Target, a thioredoxin-dependent peroxiredoxin from Gammaproteobacteria: MKTNLLLSLVLFISSGLLAEQRTSIADTADDVHPLLVGQTVPDVPVWSPEGKPLSLTKMAADKPMVLVFYRGGWCPYCNHQLNELQDIEDELVAMGYRLVAISPELPDNLKKMQSERDLSYTLLSDFRIEVARAFGLAFRMKDKTADMYKEKLNADLQKFKGEQKYNLPVPGVFVVDTDGVIQFSYVNPNYAVRLHPELLLKAAEVALKGENVRKH

Starting design, a 70-residue minibinder: HRRRDRDRDEERELMALFDMIEEQARESGGSNGEAEEEVKFLIMDLIYDYDRNNDRNDRRDDEEERRRRR

Computed backbone of the complex, before any changes:
Amino acid sequence: MKTNLLLSLVLFISSGLLAEQRTSIADTADDVHPLLVGQTVPDVPVWSPEGKPLSLTKMAADKPMVLVFYRGGWCPYCNHQLNELQDIEDELVAMGYRLVAISPELPDNLKKMQSERDLSYTLLSDFRIEVARAFGLAFRMKDKTADMYKEKLNADLQKFKGEQKYNLPVPGVFVVDTDGVIQFSYVNPNYAVRLHPELLLKAAEVALKGENVRKH
Amino acid sequence: HRRRDRDRDEERELMALFDMIEEQARESGGSNGEAEEEVKFLIMDLIYDYDRNNDRNDRRDDEEERRRRR
Repeated sequence: MKTNLLLSLVLFISSGLLAEQRTSIADTADDVHPLLVGQTVPDVPVWSPEGKPLSLTKMAADKPMVLVFYRGGWCPYCNHQLNELQDIEDELVAMGYRLVAISPELPDNLKKMQSERDLSYTLLSDFRIEVARAFGLAFRMKDKTADMYKEKLNADLQKFKGEQKYNLPVPGVFVVDTDGVIQFSYVNPNYAVRLHPELLLKAAEVALKGENVRKH
Repeated sequence: HRRRDRDRDEERELMALFDMIEEQARESGGSNGEAEEEVKFLIMDLIYDYDRNNDRNDRRDDEEERRRRR
């Protein structure tokens, strides 16, 4: 009887203490509630440039990951960051990381981006917005803003099923260990302000020590 | 009507500014990859400022409406 009460209490605490997945899309970029350091990456599909479903959880079990969420190849701030990541990829790989960049771009657009930019690291498609939503990064675009992006930047925008507005992720960077636990994150609704590559390298280095995050 | 007229005027001005920026880039001897990318940065920055200004105006208009409803 006492043992059953303790097990029930632990289950309630475990269920209530960690939000492992977000289930809403924010009304604005400022309203996002991203996953936090100490939480685990959600088990939702992401798509290869060839259109195959992949699991971030399984990829993490193989190698620790640096996950970079960006808006798309039409965004010049995103393209600048993607080029900077190319410059530091070898250092991340030498530490044992897999570098992965995720956006709503369709799989075929990722193939084009890889070829045109000569990128060597992994690009994955979140065209269903399932990963951005689960990470708490997805927000609803204003209609006029979406129209301007489509007209002036040739953006190929996507949305989560059932949404009436186009969705984008707030850009972010997550360092994830082999248990799928987030060890570092940077998220900024101002899409012009990106994590400095030297800070990312340091965060990735420190994350391998594992000293300051307890797993639950 | 006043909120809609203001929003429509701001959008028209922004689109006209985009057209002007694009025309200036063409007149400067055509485009190369760097010039085209600089135009995209400028357009993105103008859209960002437009979105932030609209958020600010919407909050002001909502506050005025609440005050009137006493």

The target's site includes a largely nonpolar patch around Pro76, Tyr77 and Tyr191, and a helical stretch carrying Met148, Tyr149 and Leu153. Its Lys142, Lys144, Lys152, Glu151 and Asp30 add charges. The binder lays helix 2 across the site, with Met44 in the middle, while helix 1 meets the target's Lys144, Met148 and Lys152.

Every structure and outcome here is computed, and none is measured. Each candidate mutates the best design so far, initially the starting design, and is compared with it.

## Candidate 1

Is the effect of Phe41Tyr on affinity positive, negative, or null?

Prediction: Null. In helix 2, Phe41 rests on the target's Pro76 and Tyr77. Tyrosine keeps that packing and adds a hydrogen bond to the Pro76 backbone. The bond may merely replace one with water, and the mutation is not kept.

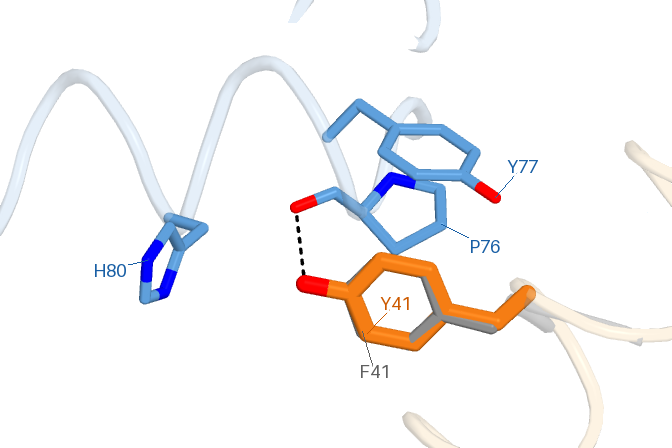
Phe41Tyr beside the target's Pro76, Tyr77 and His80, with the old side chain gray, the new one orange and target residues blue. Here and below, any dashes link polar atoms that lie close in one sampled model; the text goes by what most predictions agree on, which may be fewer bonds.

## Candidate 2

With Glu22Pro + Glu37Ala + Met44Ala, is binding increased, decreased, or unchanged?

Prediction: About unchanged. The binder loses Glu22's salt bridge to target Lys152 and Glu37's contact with target Pro76. Ala44 still touches the target's Pro76 and Tyr77 and hydrogen-bonds to Tyr191 through backbone, but gives up methionine's wider reach. New contacts, including a salt bridge from binder Asp51 to target Lys142, may compensate. Nothing is carried forward.

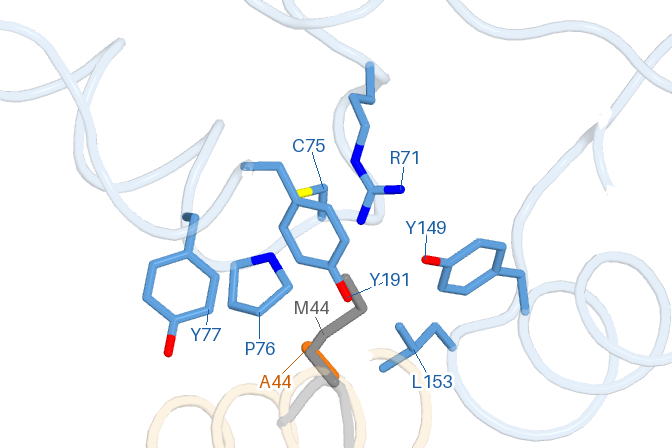
Met44Ala among the target's Pro76, Tyr77, Tyr149, Leu153 and Tyr191.

## Candidate 3

Would Ile47Leu hurt how this binder sticks to the target?

Prediction: No, it likely has no real effect. Both side chains pack from helix 2 against the target's Met148 and Tyr149, as suits nonpolar residues of equal size. Binder Tyr48 gains a backbone hydrogen bond to target Tyr191 without evident benefit, and the starting design stays.

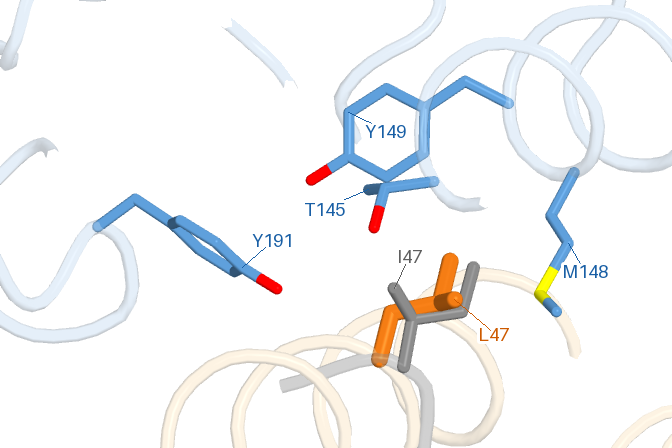
Ile47Leu near the target's Thr145, Met148, Tyr149 and Tyr191.

## Candidate 4

What's the binding verdict on Phe18Asn + Glu37Trp + Ile43Tyr?

Prediction: Unfavorable, with weaker binding. In helix 1, Phe18 covers the target's Met148 and Lys152, whereas asparagine only hydrogen-bonds to Lys152. Trp37 reaches target Asn79 as well as Pro76, and Tyr43 keeps isoleucine's contact with Lys152. Binder Glu11 stops packing on target Lys144. Lost nonpolar cover may be the cost, though no mutation is isolated, and all are dropped.

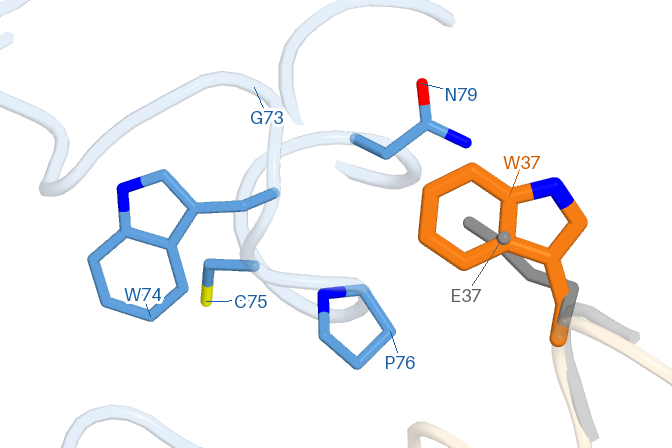
Glu37Trp by the target's Trp74, Cys75, Pro76 and Asn79.

## Candidate 5

Does Phe18Leu + Met44Lys + Ile47Arg have a positive, negative, or null effect on affinity?

Prediction: Strongly negative. No reliable bound arrangement emerges, so the new contacts are unknown. The original residues 44 and 47 lie against nonpolar target surface, including Tyr149, where charges would be costly to bury. That is a plausible cause, although the smaller Leu18 could contribute. The candidate is set aside.

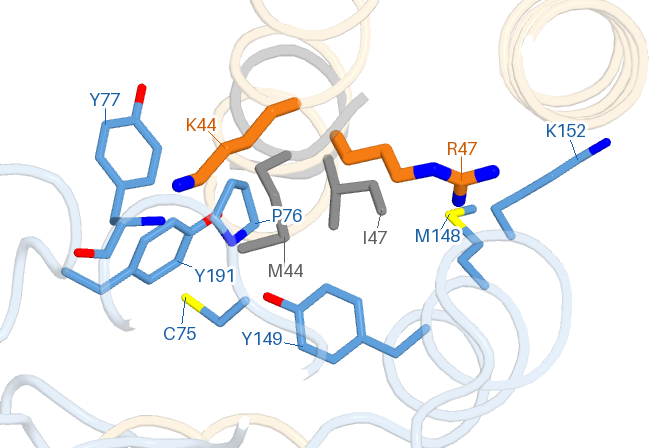
Met44Lys + Ile47Arg laid onto the earlier design's pose, near the target's Pro76, Tyr77, Met148 and Tyr149.

## Candidate 6

Does Met15Pro leave binding increased, decreased, or unchanged?

Prediction: Essentially unchanged. Met15, in helix 1, only grazes the target's Met148 and Lys152, and proline makes no lasting contact. There seems to be little to lose, although proline generally strains a helix. Met15 stays.

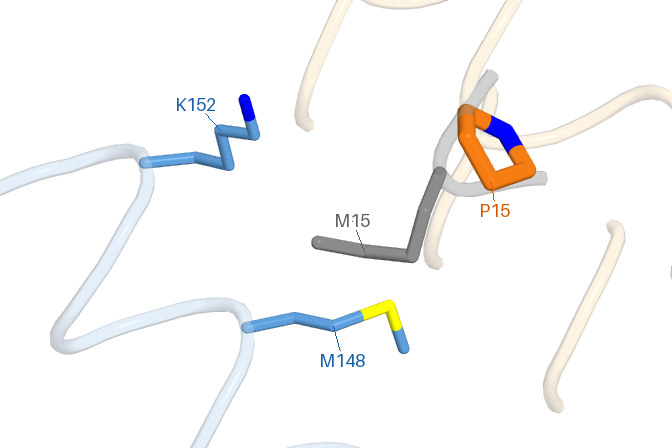
Met15Pro opposite the target's Met148 and Lys152.

## Candidate 7

Would Glu11Asp + Phe18Trp + Tyr48Phe hurt the binder's hold?

Prediction: Yes, it is expected to hurt. Each replacement keeps its partners on the target: Asp11 pairs with Lys144, Trp18 packs on Met148 and Lys152, and Phe48 lies on Asn190 and Tyr191. Elsewhere, binder Arg52 loses its salt bridge to target Asp30, while other packing appears. These contacts do not clearly explain the decline, and the mutations are discarded.

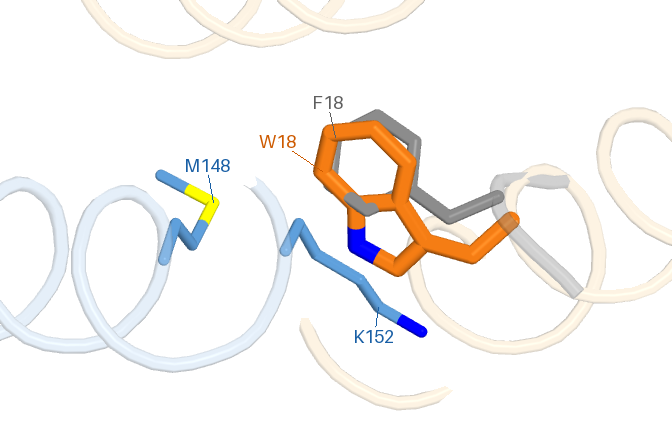
Phe18Trp against the target's Met148 and Lys152.

## Candidate 8

What's the verdict on Glu11Gln + Leu14Asp + Lys40Met?

Prediction: Very unfavorable, with much weaker binding. The complex cannot be modelled with confidence. Gln11 removes the charge that paired with target Lys144, Asp14 puts a charge where leucine touched target Met148, and Met40 replaces a lysine lying on target Pro76 and Leu153. The helix 1 changes look chemically the most damaging, but that is an inference. None is kept.

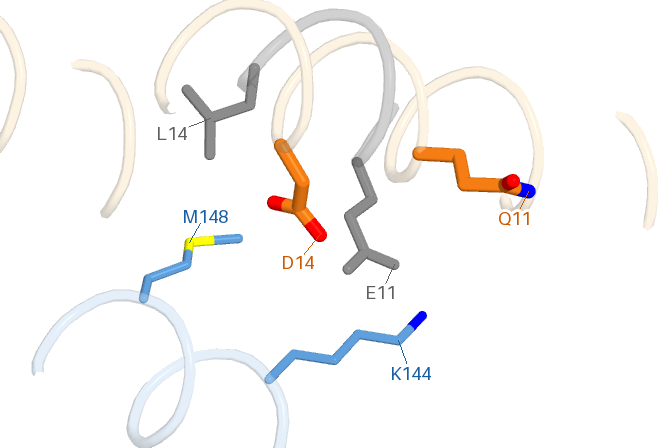
Glu11Gln + Leu14Asp laid onto the earlier design's pose, beside the target's Lys144 and Met148.

## Candidate 9

Is the effect of Met15Trp + Ile47Leu + Arg70Gln on affinity positive, negative, or null?

Prediction: Positive. Where methionine hardly reached, Trp15 packs against the target's Met148, Glu151 and Lys152. Leu47 keeps isoleucine's partners, and residue 70, at the binder's tip, has no stable contact before or after. Binder Tyr48, Asn54 and Asp55 also gain contacts with target Tyr191, Lys142 and Thr28, respectively.

Since Ile47Leu alone made little difference, the large ring at 15 is the likeliest contributor, though it is not tested alone. All three mutations enter the new best design so far.

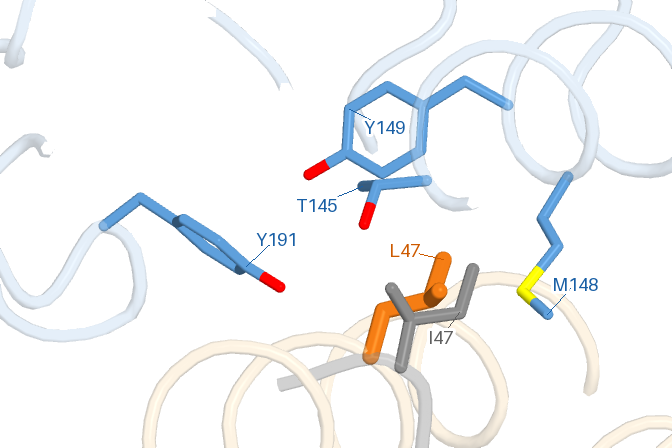
Ile47Leu beside the target's Thr145, Met148, Tyr149 and Tyr191.

## Candidate 10

With Asp55Asn, is binding increased, decreased, or unchanged?

Prediction: About unchanged. In helix 2, Asp55 forms a salt bridge with target Lys142 but also sits near the negative target Asp30. Neutral asparagine loses both the attraction and the repulsion, which may cancel, and still touches target Thr28. Asp55 is retained.

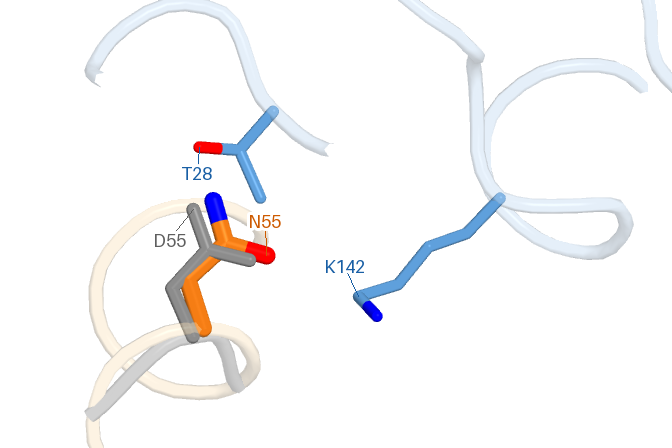
Asp55Asn near the target's Thr28 and Lys142.

## Candidate 11

Would Trp15Tyr hurt how the binder sticks?

Prediction: No, it should help, actually. Tyrosine still packs on the target's Met148 and Lys152, and now hydrogen-bonds to Glu151. A ring tipped with a hydroxyl seems well suited to a spot where nonpolar surface meets a carboxylate. The predicted gain comes even though binder Asp19 loses its salt bridge to target Lys152. Tyr15 joins the best design so far.

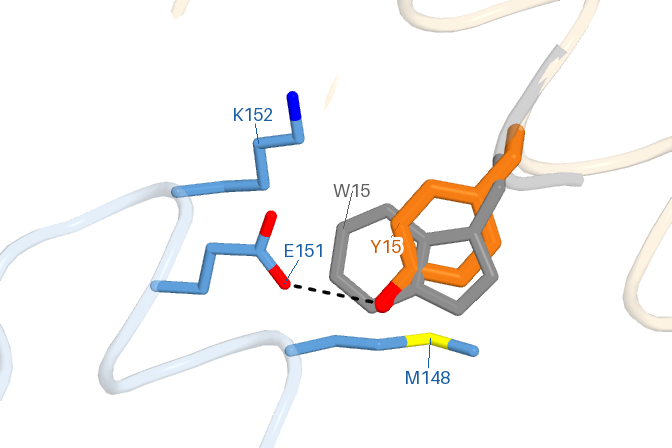
Trp15Tyr among the target's Met148, Glu151 and Lys152.

## Candidate 12

What's the binding verdict on Glu37His + Phe41Leu + Met44Gln?

Prediction: Unfavorable, with weaker binding. His37 still touches target Pro76, and Leu41 still meets target Pro76 and Tyr77, though without an aromatic ring. Gln44 keeps most of methionine's packing and adds hydrogen bonds to the target's Arg71 and Tyr149. These may not repay the cost of burying an amide, but the other mutations could also be responsible. All are dropped.

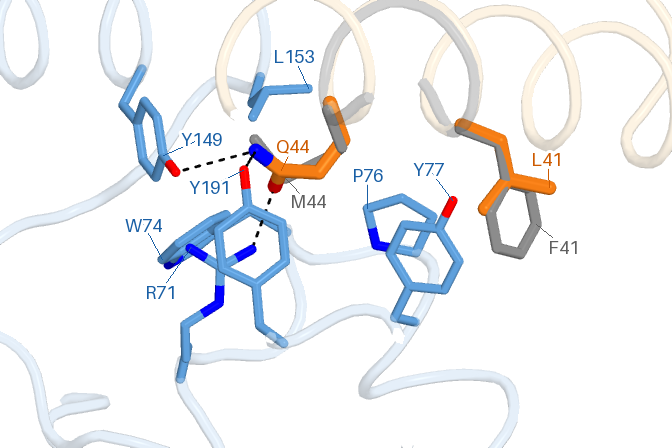
Met44Gln + Phe41Leu near the target's Arg71, Pro76, Tyr77 and Tyr149.

## Candidate 13

Does Ile43Glu + Met44Trp + Tyr48Asn have a positive, negative, or null effect on affinity?

Prediction: Strongly negative. The binder finds no convincing placement. Glu43 adds a charge where isoleucine packed on target Lys152, Trp44 may crowd the center of the site, and Asn48 removes the ring that lay on target Asn190 and Tyr191. Any of these could matter, and none is carried forward.

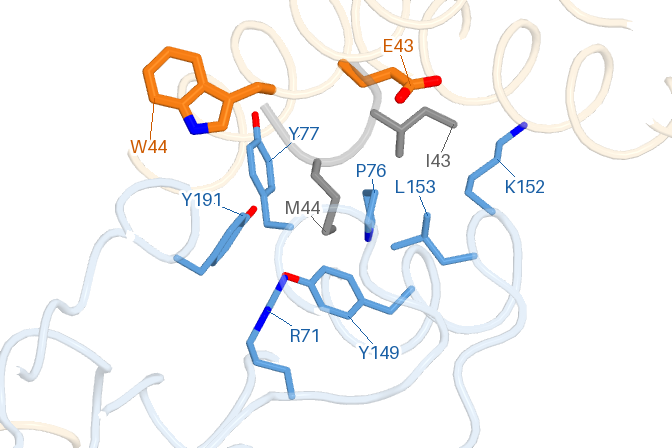
Met44Trp + Ile43Glu laid onto the earlier design's pose, near the target's Tyr77, Tyr149, Lys152 and Tyr191.

## Candidate 14

On the present background, does Phe41Tyr leave binding increased, decreased, or unchanged?

Prediction: Unchanged, near enough. Tyrosine again preserves the packing on target Pro76 and Tyr77 and hydrogen-bonds to the Pro76 backbone. The two rings appear interchangeable here, and Phe41 stays.

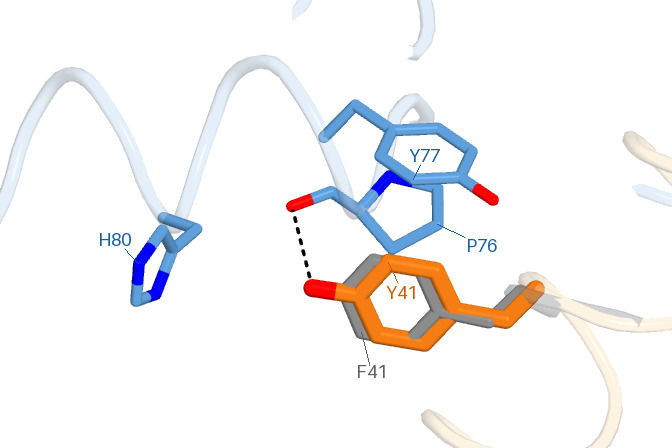
Phe41Tyr next to the target's Pro76, Tyr77 and His80.

## Candidate 15

Would Glu22Asp + Met44Leu + Leu47Arg hurt the binder's hold?

Prediction: Yes, it is expected to hurt badly. No trustworthy complex results. Asp22 shortens the side chain that paired with target Lys152, and Leu44 puts a branch in the central patch. Arg47 replaces nonpolar packing on target Met148 and Tyr149 with a charge. It also appeared in candidate 5, which makes it the main suspect, though both candidates alter residue 44 too. The mutations are discarded.

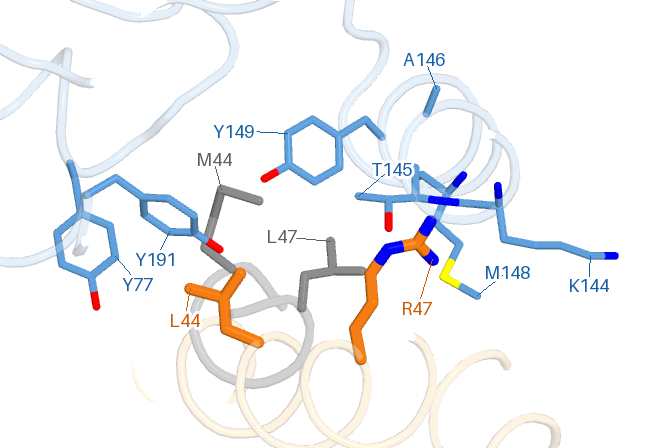
Met44Leu + Leu47Arg laid onto the earlier design's pose, near the target's Tyr77, Met148, Tyr149 and Tyr191.

## Candidate 16

What's the verdict on Asn54Met?

Prediction: Favorable, with stronger binding. Residue 54, in helix 2, packs on target Lys142 both before and after, so no new partner explains the gain. Methionine may lie better along the lysine's hydrocarbon stem, and it generally favors a helix more than asparagine does. Met54 enters the best design so far.

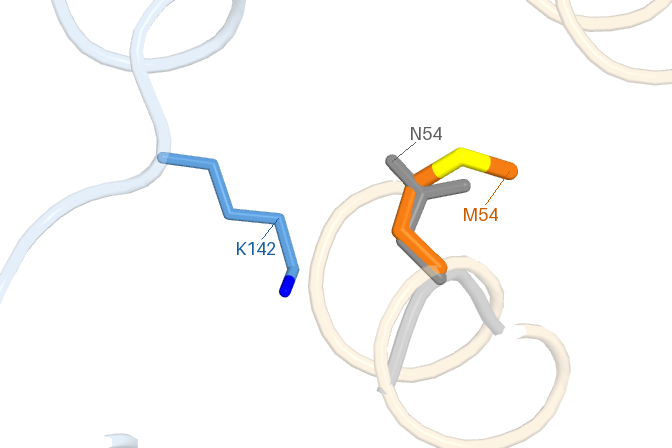
Asn54Met against the target's Lys142.

## Candidate 17

Is the effect of Phe18Arg + Glu22Tyr + Asp58Arg on affinity positive, negative, or null?

Prediction: Strongly negative. Arg18 packs on the target's Met148 and Lys152 but brings a positive charge close to that lysine. Tyr22 trades a salt bridge with Lys152 for a hydrogen bond and packing, while Arg58 abandons aspartate's salt bridge with target Lys142. Binder Tyr15 also loses its hydrogen bond to target Glu151. Together, the mutations probably spoil the charge match with the target's lysines, and they are not kept.

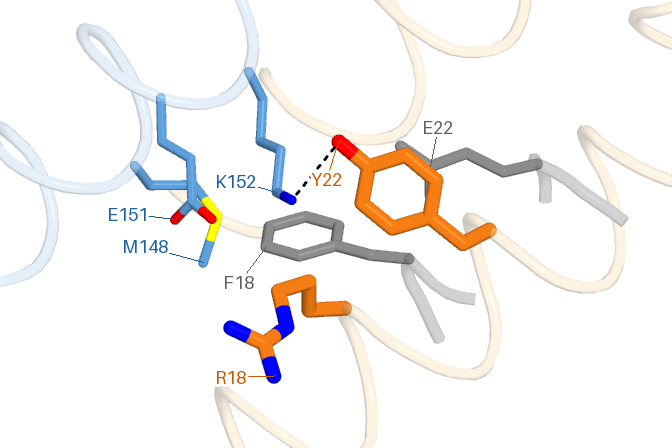
Phe18Arg + Glu22Tyr facing the target's Met148, Glu151 and Lys152.

## What the target wants

The best design overall is candidate 16, which carries Met15Tyr + Ile47Leu + Asn54Met + Arg70Gln. It is predicted to bind far better than the starting design, with a confidently modelled interface.

Final design: HRRRDRDRDEERELYALFDMIEEQARESGGSNGEAEEEVKFLIMDLLYDYDRNMDRNDRRDDEEERRRRQ

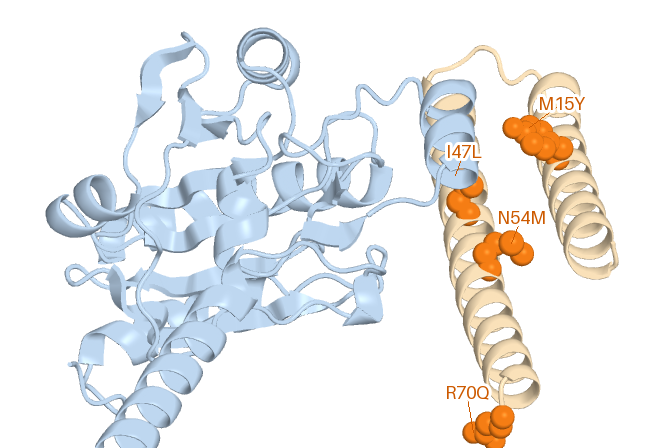
The whole final complex, with the target pale blue, the binder pale orange and the side chains that differ from the start as orange spheres.

The predictions favor a largely nonpolar face on helix 2: phenylalanine or tyrosine at 41 against target Pro76 and Tyr77, and leucine or isoleucine at 47 against target Met148 and Tyr149. Binder Met44 and Tyr48 complete this face around target Tyr191, although alanine at 44 is tolerated in one combination. On helix 1, Leu14 and Phe18 cover target Met148 and Lys152.

The clearest predicted gains come at the edges: tyrosine at 15, which combines packing with a hydrogen bond to target Glu151, and methionine at 54, beside target Lys142. The favored design also keeps acidic residues at 11, 22, 55 and 58 opposite the target's lysines, though not every salt bridge appears essential.

The predictions argue against charges at binder positions 14, 44 and 47, and against positive residues facing the target's lysines. These warnings come from combined mutations, so they are less certain for any single position. An added hydrogen bond does not by itself promise a predicted gain, as tyrosine at 41 shows.